# Minibinder variants against ribosomal protein uS11

The binder covers a face of bacterial small ribosomal subunit protein uS11 formed mostly by β-strands, with loops and parts of helices at its rim. This surface carries an exposed tryptophan, a stretch of threonines and isoleucines, and a group of arginines.

Target sequence: MTKKGKVRKNVVRGIAHVRATQNNTIVTVTDMNGETLAWDSAGTIGFKGARKSTPFAATRAGESAGQKVRKLGMSEIEVRIRGSGSGRESAVNGLVSTGLRVTAIEDHTPVPHNGCRPPKRRRV

The starting design is a helical minibinder of 64 residues: PVWPDKDEAMRILVRSLRDDPGRVEELIREAAAQLGMDVDYLREMAIIQFEAVEEVRREAARHQ

Co-folded model of the target and the binder:
Amino acid sequence: MTKKGKVRKNVVRGIAHVRATQNNTIVTVTDMNGETLAWDSAGTIGFKGARKSTPFAATRAGESAGQKVRKLGMSEIEVRIRGSGSGRESAVNGLVSTGLRVTAIEDHTPVPHNGCRPPKRRRV
Amino acid sequence: PVWPDKDEAMRILVRSLRDDPGRVEELIREAAAQLGMDVDYLREMAIIQFEAVEEVRREAARHQ
């Protein structure tokens, strides 16, 4: 078997989807058509409980996912952020630390569905 | 099905959420067991990623 395993041909550009919830930060990197290439979260990299919501855990999740897509040849990403958790910026920093160039950052937090209302953080 | 790693597993689960939602819970449990992940956690992750992926797919379809 090859040492490189099954690697897709040059996926140079992609979209990084950062979902920062109160309990977790999830980083998912897809191609421009939405095909998932790699993902990680605070939980999948080994953090547990309240530590999953820390900026450090978010950075590690971003680094892990970013390294995987760098192996696929990716160099440029567009970042889409959802949620108001504390790991939003940290996950992006983790992605950047792998050498990925961020071409755009878009905040897709679900506020536009209700016009100009501010985001609701917690509703029980 | 064979679950070689969590990245491939997620692609399969996201496709199942779209194409065969009646079987997705069974697939989540199988993948979680083989990968050593918590079922509830994997389910949550799959739903989150399904929403993100479907947004990109809808955008790509509009621009064809």

All structures here are computed rather than measured, so every effect on binding is a prediction.

In the starting model, binder helix 1 lies along target residues E35 to D40, while helix 3 crosses the sheet from around target W39 toward R80 and R82. Each mutant is made from the baseline, meaning the best design so far, and is compared with it.

With E59Q, the predicted hold on the target is neither firmer nor looser than that of the baseline. Binder E59, near the end of helix 3, forms a salt bridge with target R80. Glutamine has a similar reach without the charge, and it hydrogen bonds to the same arginine. A neutral polar partner therefore appears sufficient here. The baseline keeps E59.

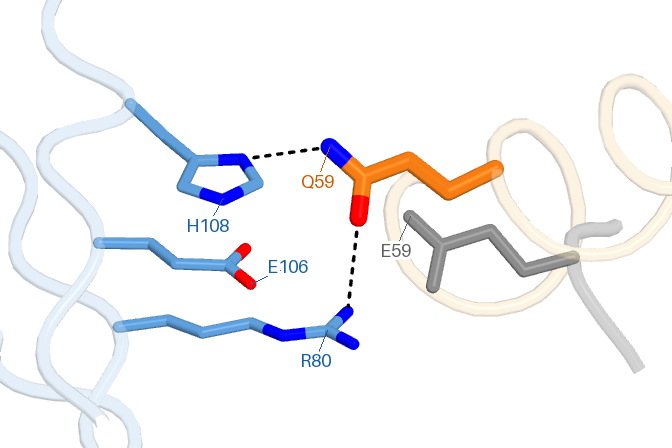
E59Q beside target R80, E106 and H108, with the old side chain in gray, the new one in orange and target residues in blue. In every panel, a dashed line is a polar contact in that particular model; the text goes by what most predictions agree on, which may be fewer bonds.

The V53I mutant is predicted to be about as good a binder as the baseline. Binder V53, on helix 3, only grazes target T30, G34 and T36. The longer isoleucine settles against T30 and G34, but binder V56 loses its packing with target N33. The gain and the loss may offset each other, and the edit is not kept.

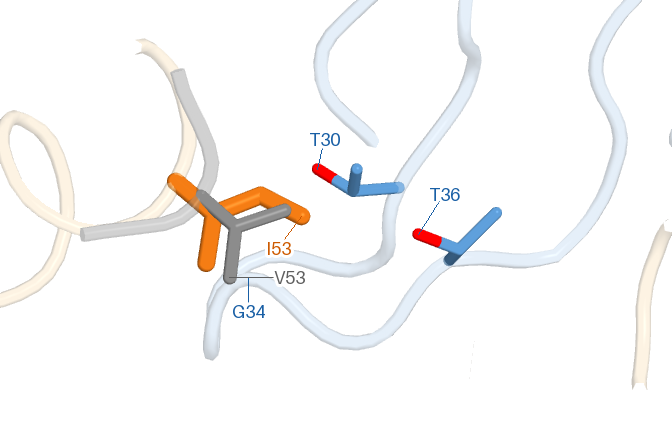
V53I with target T30, G34 and T36.

Under Q49F, computed binding is essentially unaffected. Binder Q49, in the middle of helix 3, hydrogen bonds to target T28 and rests against T28 and W39. Phenylalanine gives up the hydrogen bond and spreads across target T28, V29, T30, T36 and W39. Elsewhere, binder V14 and V56 gain packing with target T36 and M32 respectively, and binder E55 gains a salt bridge to target R80. The broader contact may only repay the lost polar interaction. Q49 stays.

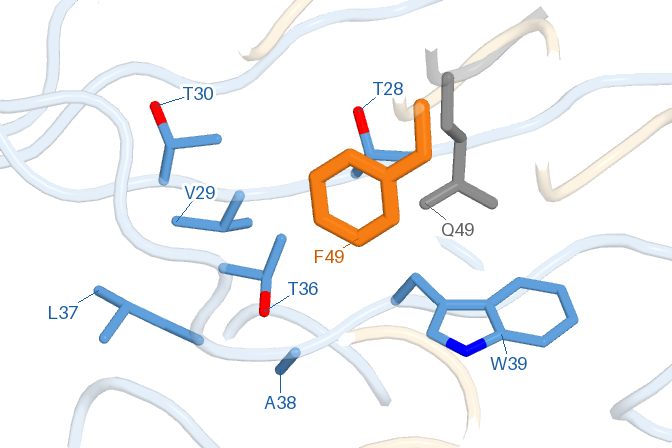
Q49F among target T28, V29, T30, T36, L37, A38 and W39.

With V53S, the modelled complex seems more tightly bound. Where valine only brushes the target, the small serine hydrogen bonds to the backbone of target G34. Glycine has no side chain to shield its backbone, so this loop plausibly suits a hydroxyl better than a hydrocarbon. On helix 1, binder D7 also gains packing with target K68, and binder R11 gains a hydrogen bond to the backbone of target L37. This mutant becomes the baseline.

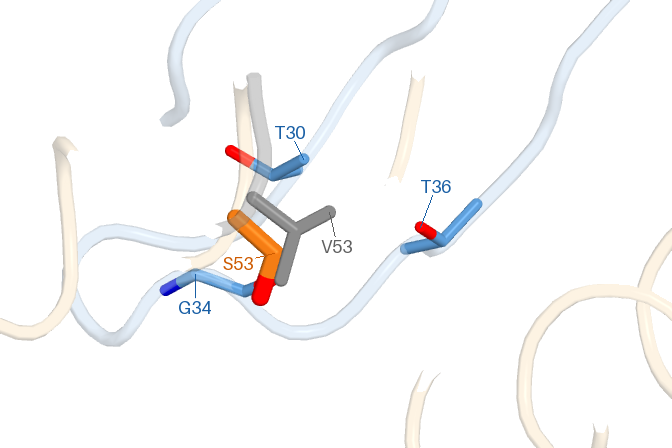
V53S with target T30, G34 and T36.

There is reason to expect that M45W makes binding weaker. Binder M45, on helix 3, lies against target I26 and W39. Tryptophan keeps both contacts and also reaches T44. However, binder Y41 trades its hydrogen bond to target S41 for one to target K52, and binder D7 loses its packing with target K68. The rigid ring system may disturb a fit that flexible methionine allows. The baseline keeps M45.

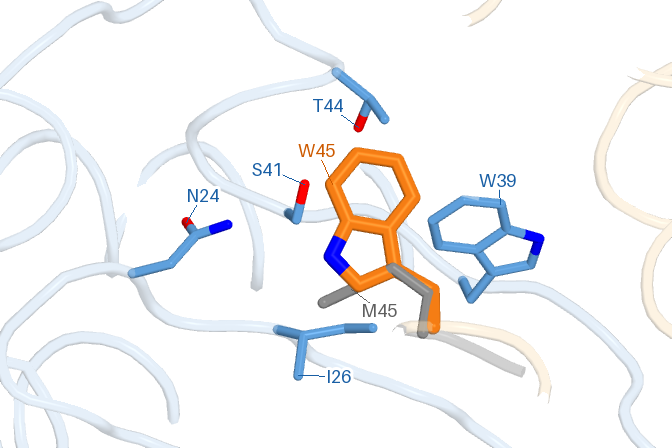
M45W with target N24, I26, W39, S41 and T44.

V2N yields a binder predicted to be equivalent to the baseline. Position 2 sits in the binder's N-terminal loop, where neither valine nor asparagine makes lasting contact with the target. That fits the indifference to a swap from nonpolar to polar, and the edit is not carried forward.

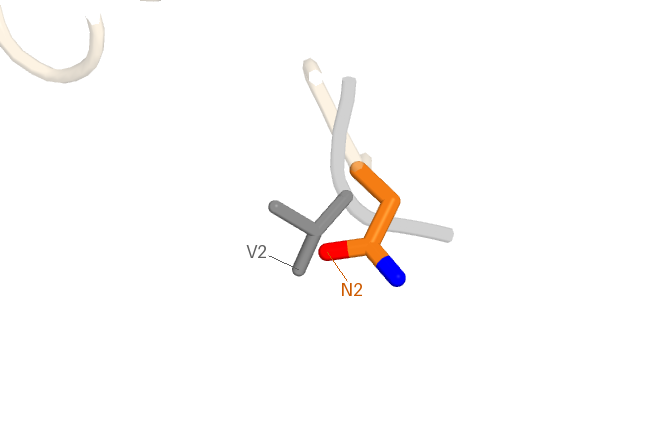
V2N, with no target residue near enough to be drawn.

Judged against the baseline, the E55K mutant's predicted hold is neither firmer nor looser. In the baseline, binder E55 on helix 3 forms salt bridges with target R80 and R82 and a hydrogen bond with H108. Lysine retains only the bond to H108. The contacts do not explain why reversing the charge is tolerated, although exposed salt bridges often contribute little because water competes for them. E55 stays.

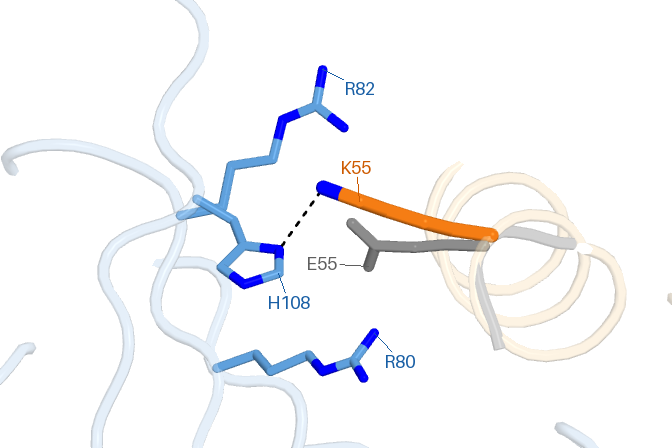
E55K with target R80, R82 and H108.

The Q49L mutant is expected to bind about as well as the baseline. In this baseline's model, binder Q49 lies against target T28 and W39 without a hydrogen bond, and leucine touches the same pair. This suggests that packing matters more at this position than the amide group does. The baseline is unchanged.

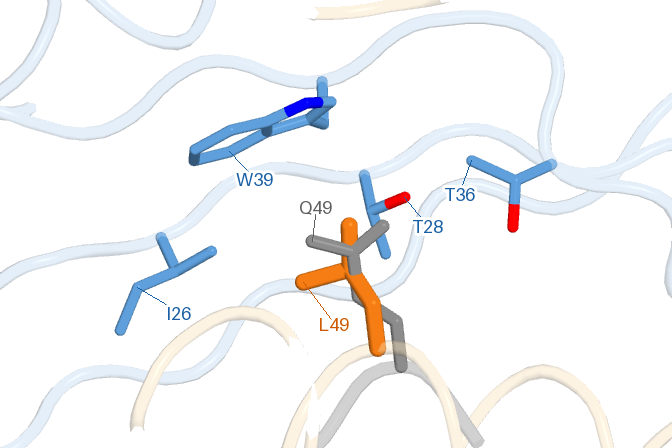
Q49L with target I26, T28, T36 and W39.

Under A52P, predicted binding is better. Binder A52, on helix 3, touches target H17, and the proline ring contacts both H17 and R82. Binder I48 also gains packing with target I26, while binder R11 loses its hydrogen bonds to the backbone of target T36 and L37. Proline usually strains a helix because it lacks a backbone NH, but here the added packing may outweigh the costs. The baseline now carries V53S and A52P.

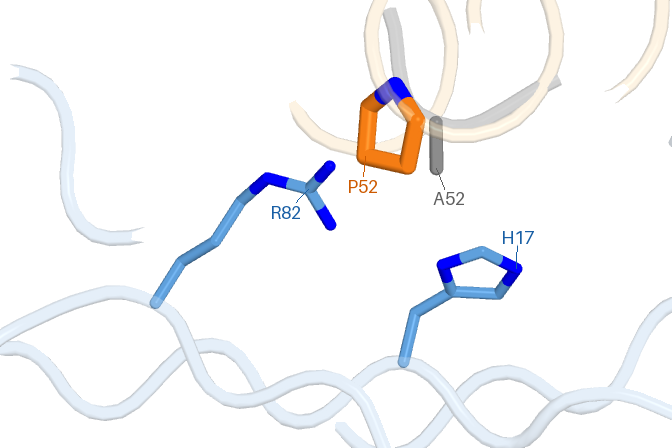
A52P with target H17 and R82.

With K6Y, the modelled complex seems far more loosely bound. Binder K6, early in helix 1, hydrogen bonds with target W39 through interactions involving the backbone of each residue. It also lies against target W39 and T44 and forms a salt bridge with D40, despite the like charge of target K68 nearby. The mutant cannot be placed reliably on the target, so its contacts are unknown. A bulky, neutral ring probably cannot replace lysine's slender chain and charged tip. K6 stays.

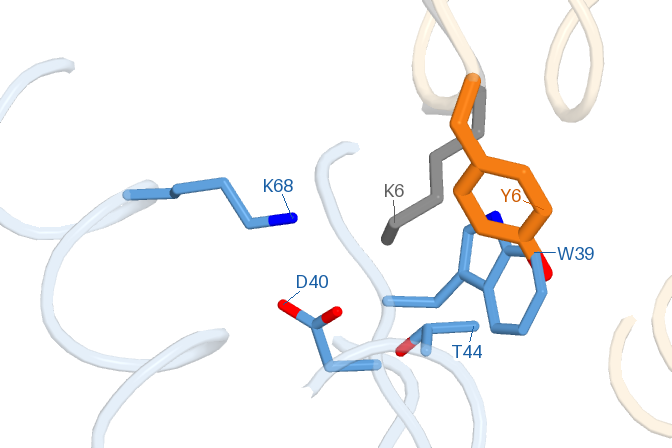
K6Y laid onto the baseline's pose, with target W39, D40, T44 and K68.

E59R can be expected to make binding weaker. The salt bridge between binder E59 and target R80 gives way to a pair of positive charges close together, and binder I48 loses its packing with target I26. Since neutral glutamine is tolerated at this position in the starting design, repulsion is a likelier cause than the missing salt bridge. The edit is dropped.

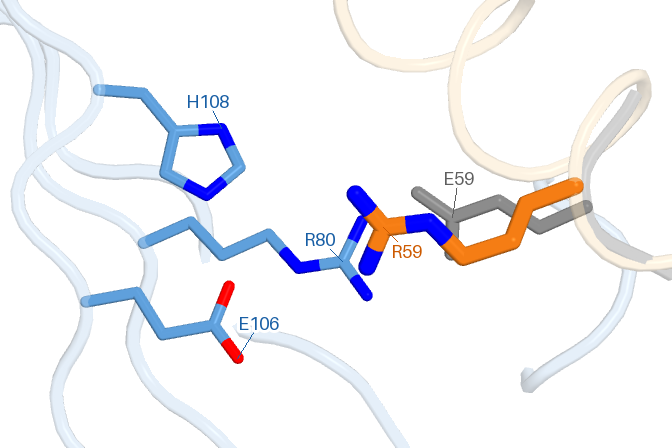
E59R with target R80, E106 and H108.

D7F yields a far looser binder in the prediction. Binder D7, on helix 1, sits against target A38 and K68, hydrogen bonds to the backbone of W39 and forms a salt bridge with K68. Modelling gives no dependable arrangement for the mutant complex. A phenylalanine side chain can supply neither a hydrogen bond nor a charge, and its bulk may also crowd the target strand. The baseline keeps D7.

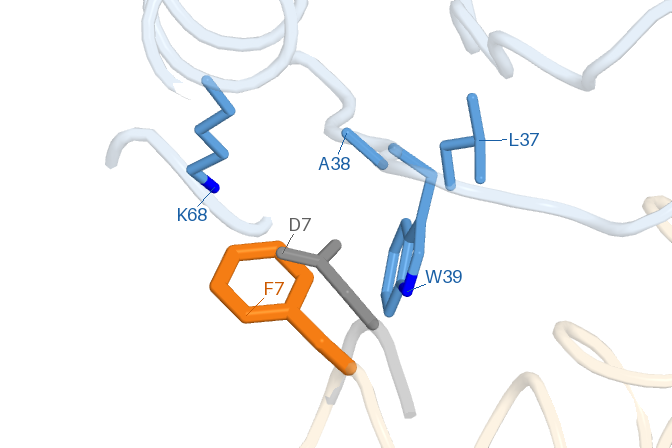
D7F with target L37, A38, W39 and K68.

Judged against the baseline, the W3F mutant's predicted hold on the target is firmer. Position 3 is in the binder's N-terminal loop, and neither tryptophan nor the smaller phenylalanine touches the target consistently. The contacts therefore do not explain the gain. W3F joins V53S and A52P in the baseline.

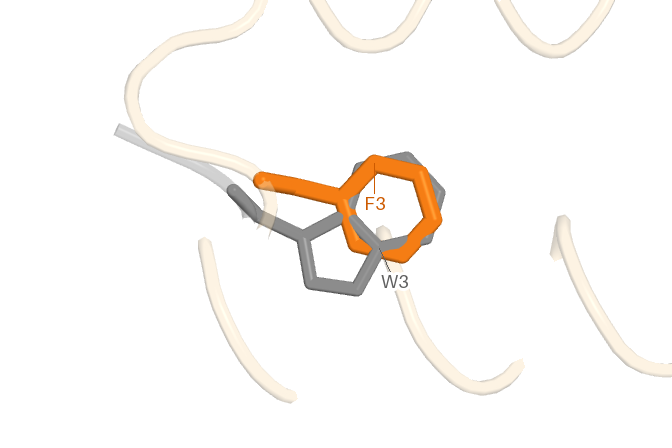
W3F, with no target residue near enough to be drawn.

The E59R mutant, now made on the baseline containing F3, is predicted to be a worse binder. Arginine again replaces the salt bridge to target R80 with a like charge beside it. This time it also forms a salt bridge with target E106, which apparently does not make up for the repulsion. E59 stays.

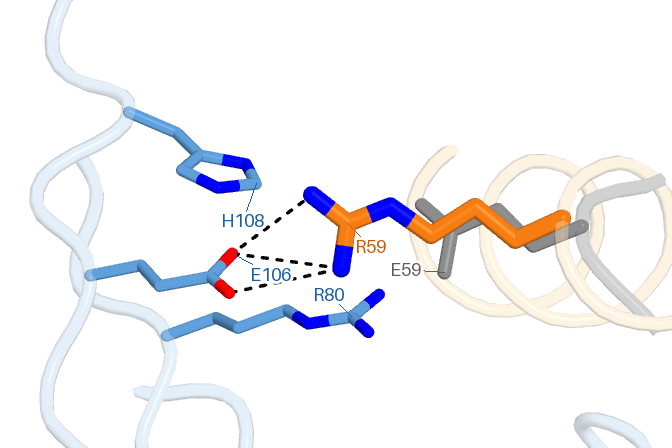
E59R in the binder containing F3, with target R80, E106 and H108.

Under K6Q, computed binding is far worse. Binder K6 engages target W39, D40 and T44 as before, whereas the mutant has no trustworthy placement from which to read contacts. Glutamine is flexible and polar, so bulk alone is unlikely to account for the results at this position. Both glutamine and tyrosine lack a positive charge, which points to the salt bridge with target D40 as an important feature. The baseline keeps K6.

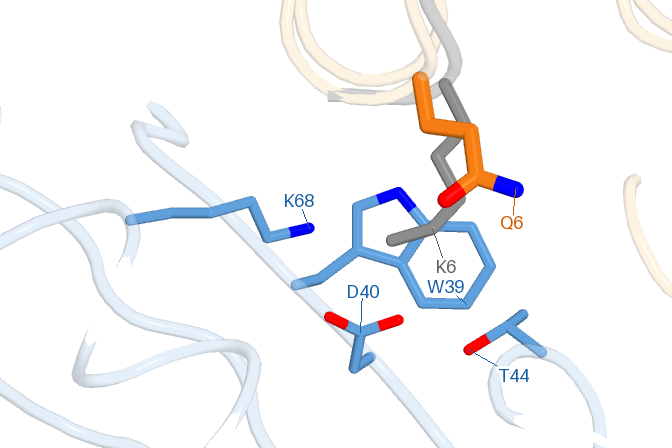
K6Q laid onto the baseline's pose, with target W39, D40, T44 and K68.

With Q49N, the modelled complex seems more loosely bound. In this baseline, binder Q49 hydrogen bonds to target T28 and lies against T28 and W39. Asparagine, shorter by a methylene group, keeps its interactions with T28 but no longer reaches W39. Binder R11 regains a hydrogen bond to the backbone of target L37. The tolerated phenylalanine and leucine both touch W39, so losing that contact is the likely cost. The edit is not kept.

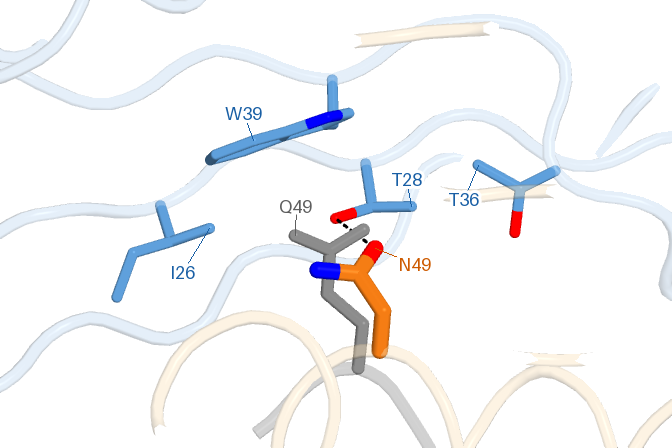
Q49N with target I26, T28, T36 and W39.

There is reason to expect that I48W makes binding weaker. Binder I48, on helix 3, rests against target R19 and I26, and tryptophan keeps both while adding T21. The contacts alone do not account for the result, though the large ring may fit awkwardly against the sheet. I48 stays.

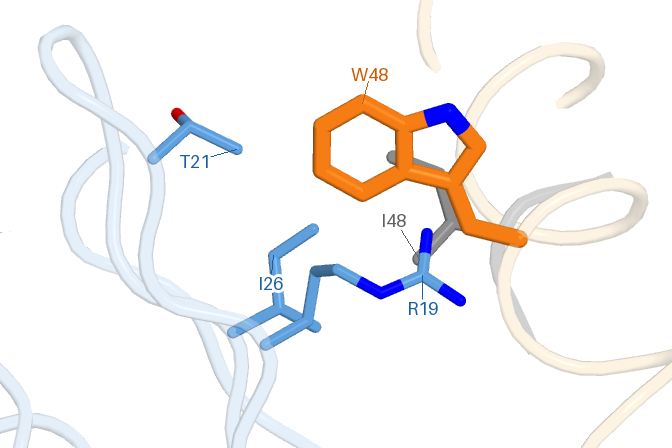
I48W with target R19, T21 and I26.

Q49H yields a binder predicted to match the baseline. Like glutamine, histidine hydrogen bonds to target T28 and lies against T28 and W39. This supports the inference that binder position 49 accepts varied chemistry as long as the side chain reaches the target tryptophan. The baseline keeps Q49.

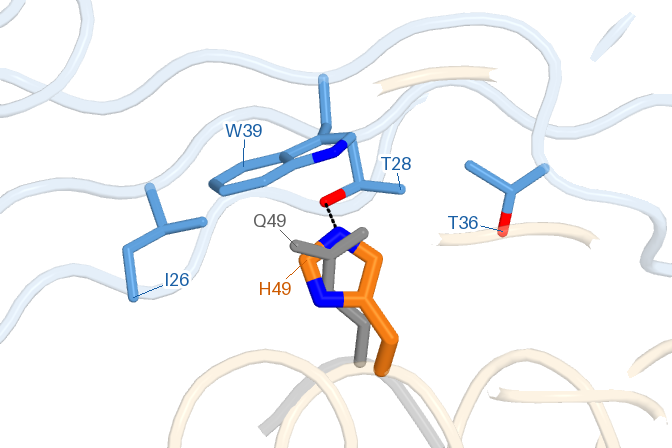
Q49H with target I26, T28, T36 and W39.

Judged against the baseline, the S53T mutant's predicted hold is looser. Binder S53 hydrogen bonds to the backbone of target G34, while threonine loses that bond and only skims target T30, G34 and T36, much as valine does. Threonine has a hydroxyl too, but its extra methyl group may keep it from turning toward the loop. S53 stays.

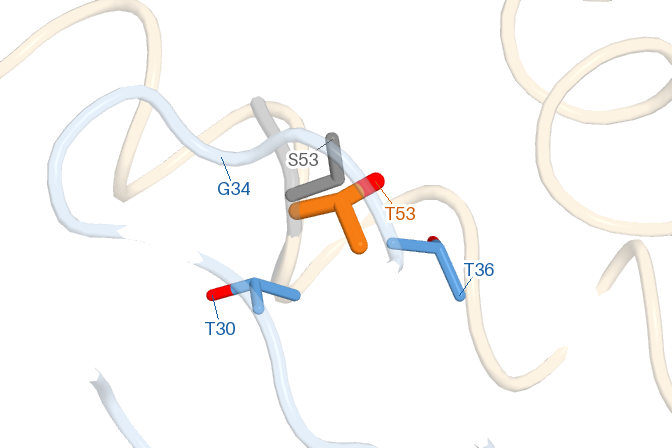
S53T with target T30, G34 and T36.

The best design of the series carries W3F, A52P and V53S. It is predicted to bind far better than the starting design, and its interface is modelled with confidence.

Final sequence: PVFPDKDEAMRILVRSLRDDPGRVEELIREAAAQLGMDVDYLREMAIIQFEPSEEVRREAARHQ

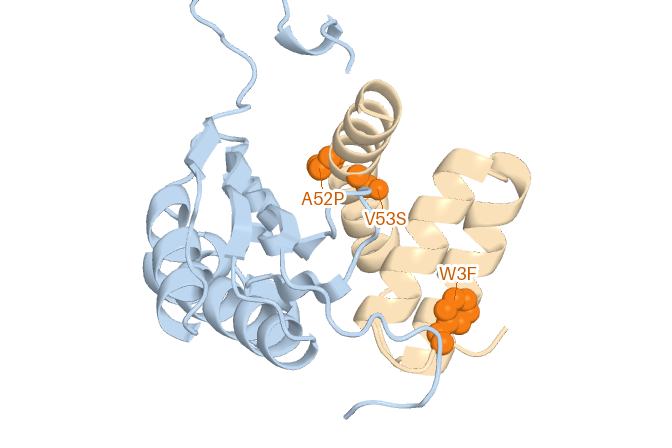
The whole final complex, with the target in pale blue, the binder in pale orange and the side chains changed by W3F, A52P and V53S as orange spheres.

Against this face of uS11, the predictions favor a binder anchored by charged residues early in helix 1. Lysine at position 6 pairs with target D40, aspartate at position 7 pairs with target K68, and both hydrogen bond to the backbone of target W39. The uncharged replacements tried at these positions cause the largest predicted losses.

Along helix 3, the predictions favor moderate bulk at binder positions 45 and 48, where methionine and isoleucine outrank tryptophan. Position 49 appears to need enough reach to touch target W39, which glutamine, histidine, leucine and phenylalanine provide and asparagine does not. Proline is preferred to alanine at position 52, against target H17 and R82. At position 53, serine bonded to the backbone of target G34 is preferred to β-branched side chains.

Near the target's arginines, binder position 55 accepts glutamate or lysine, while position 59 accepts glutamate or glutamine and should avoid arginine. Away from the interface, position 2 tolerates asparagine, and the predictions favor phenylalanine over tryptophan at position 3 for reasons the contacts do not show.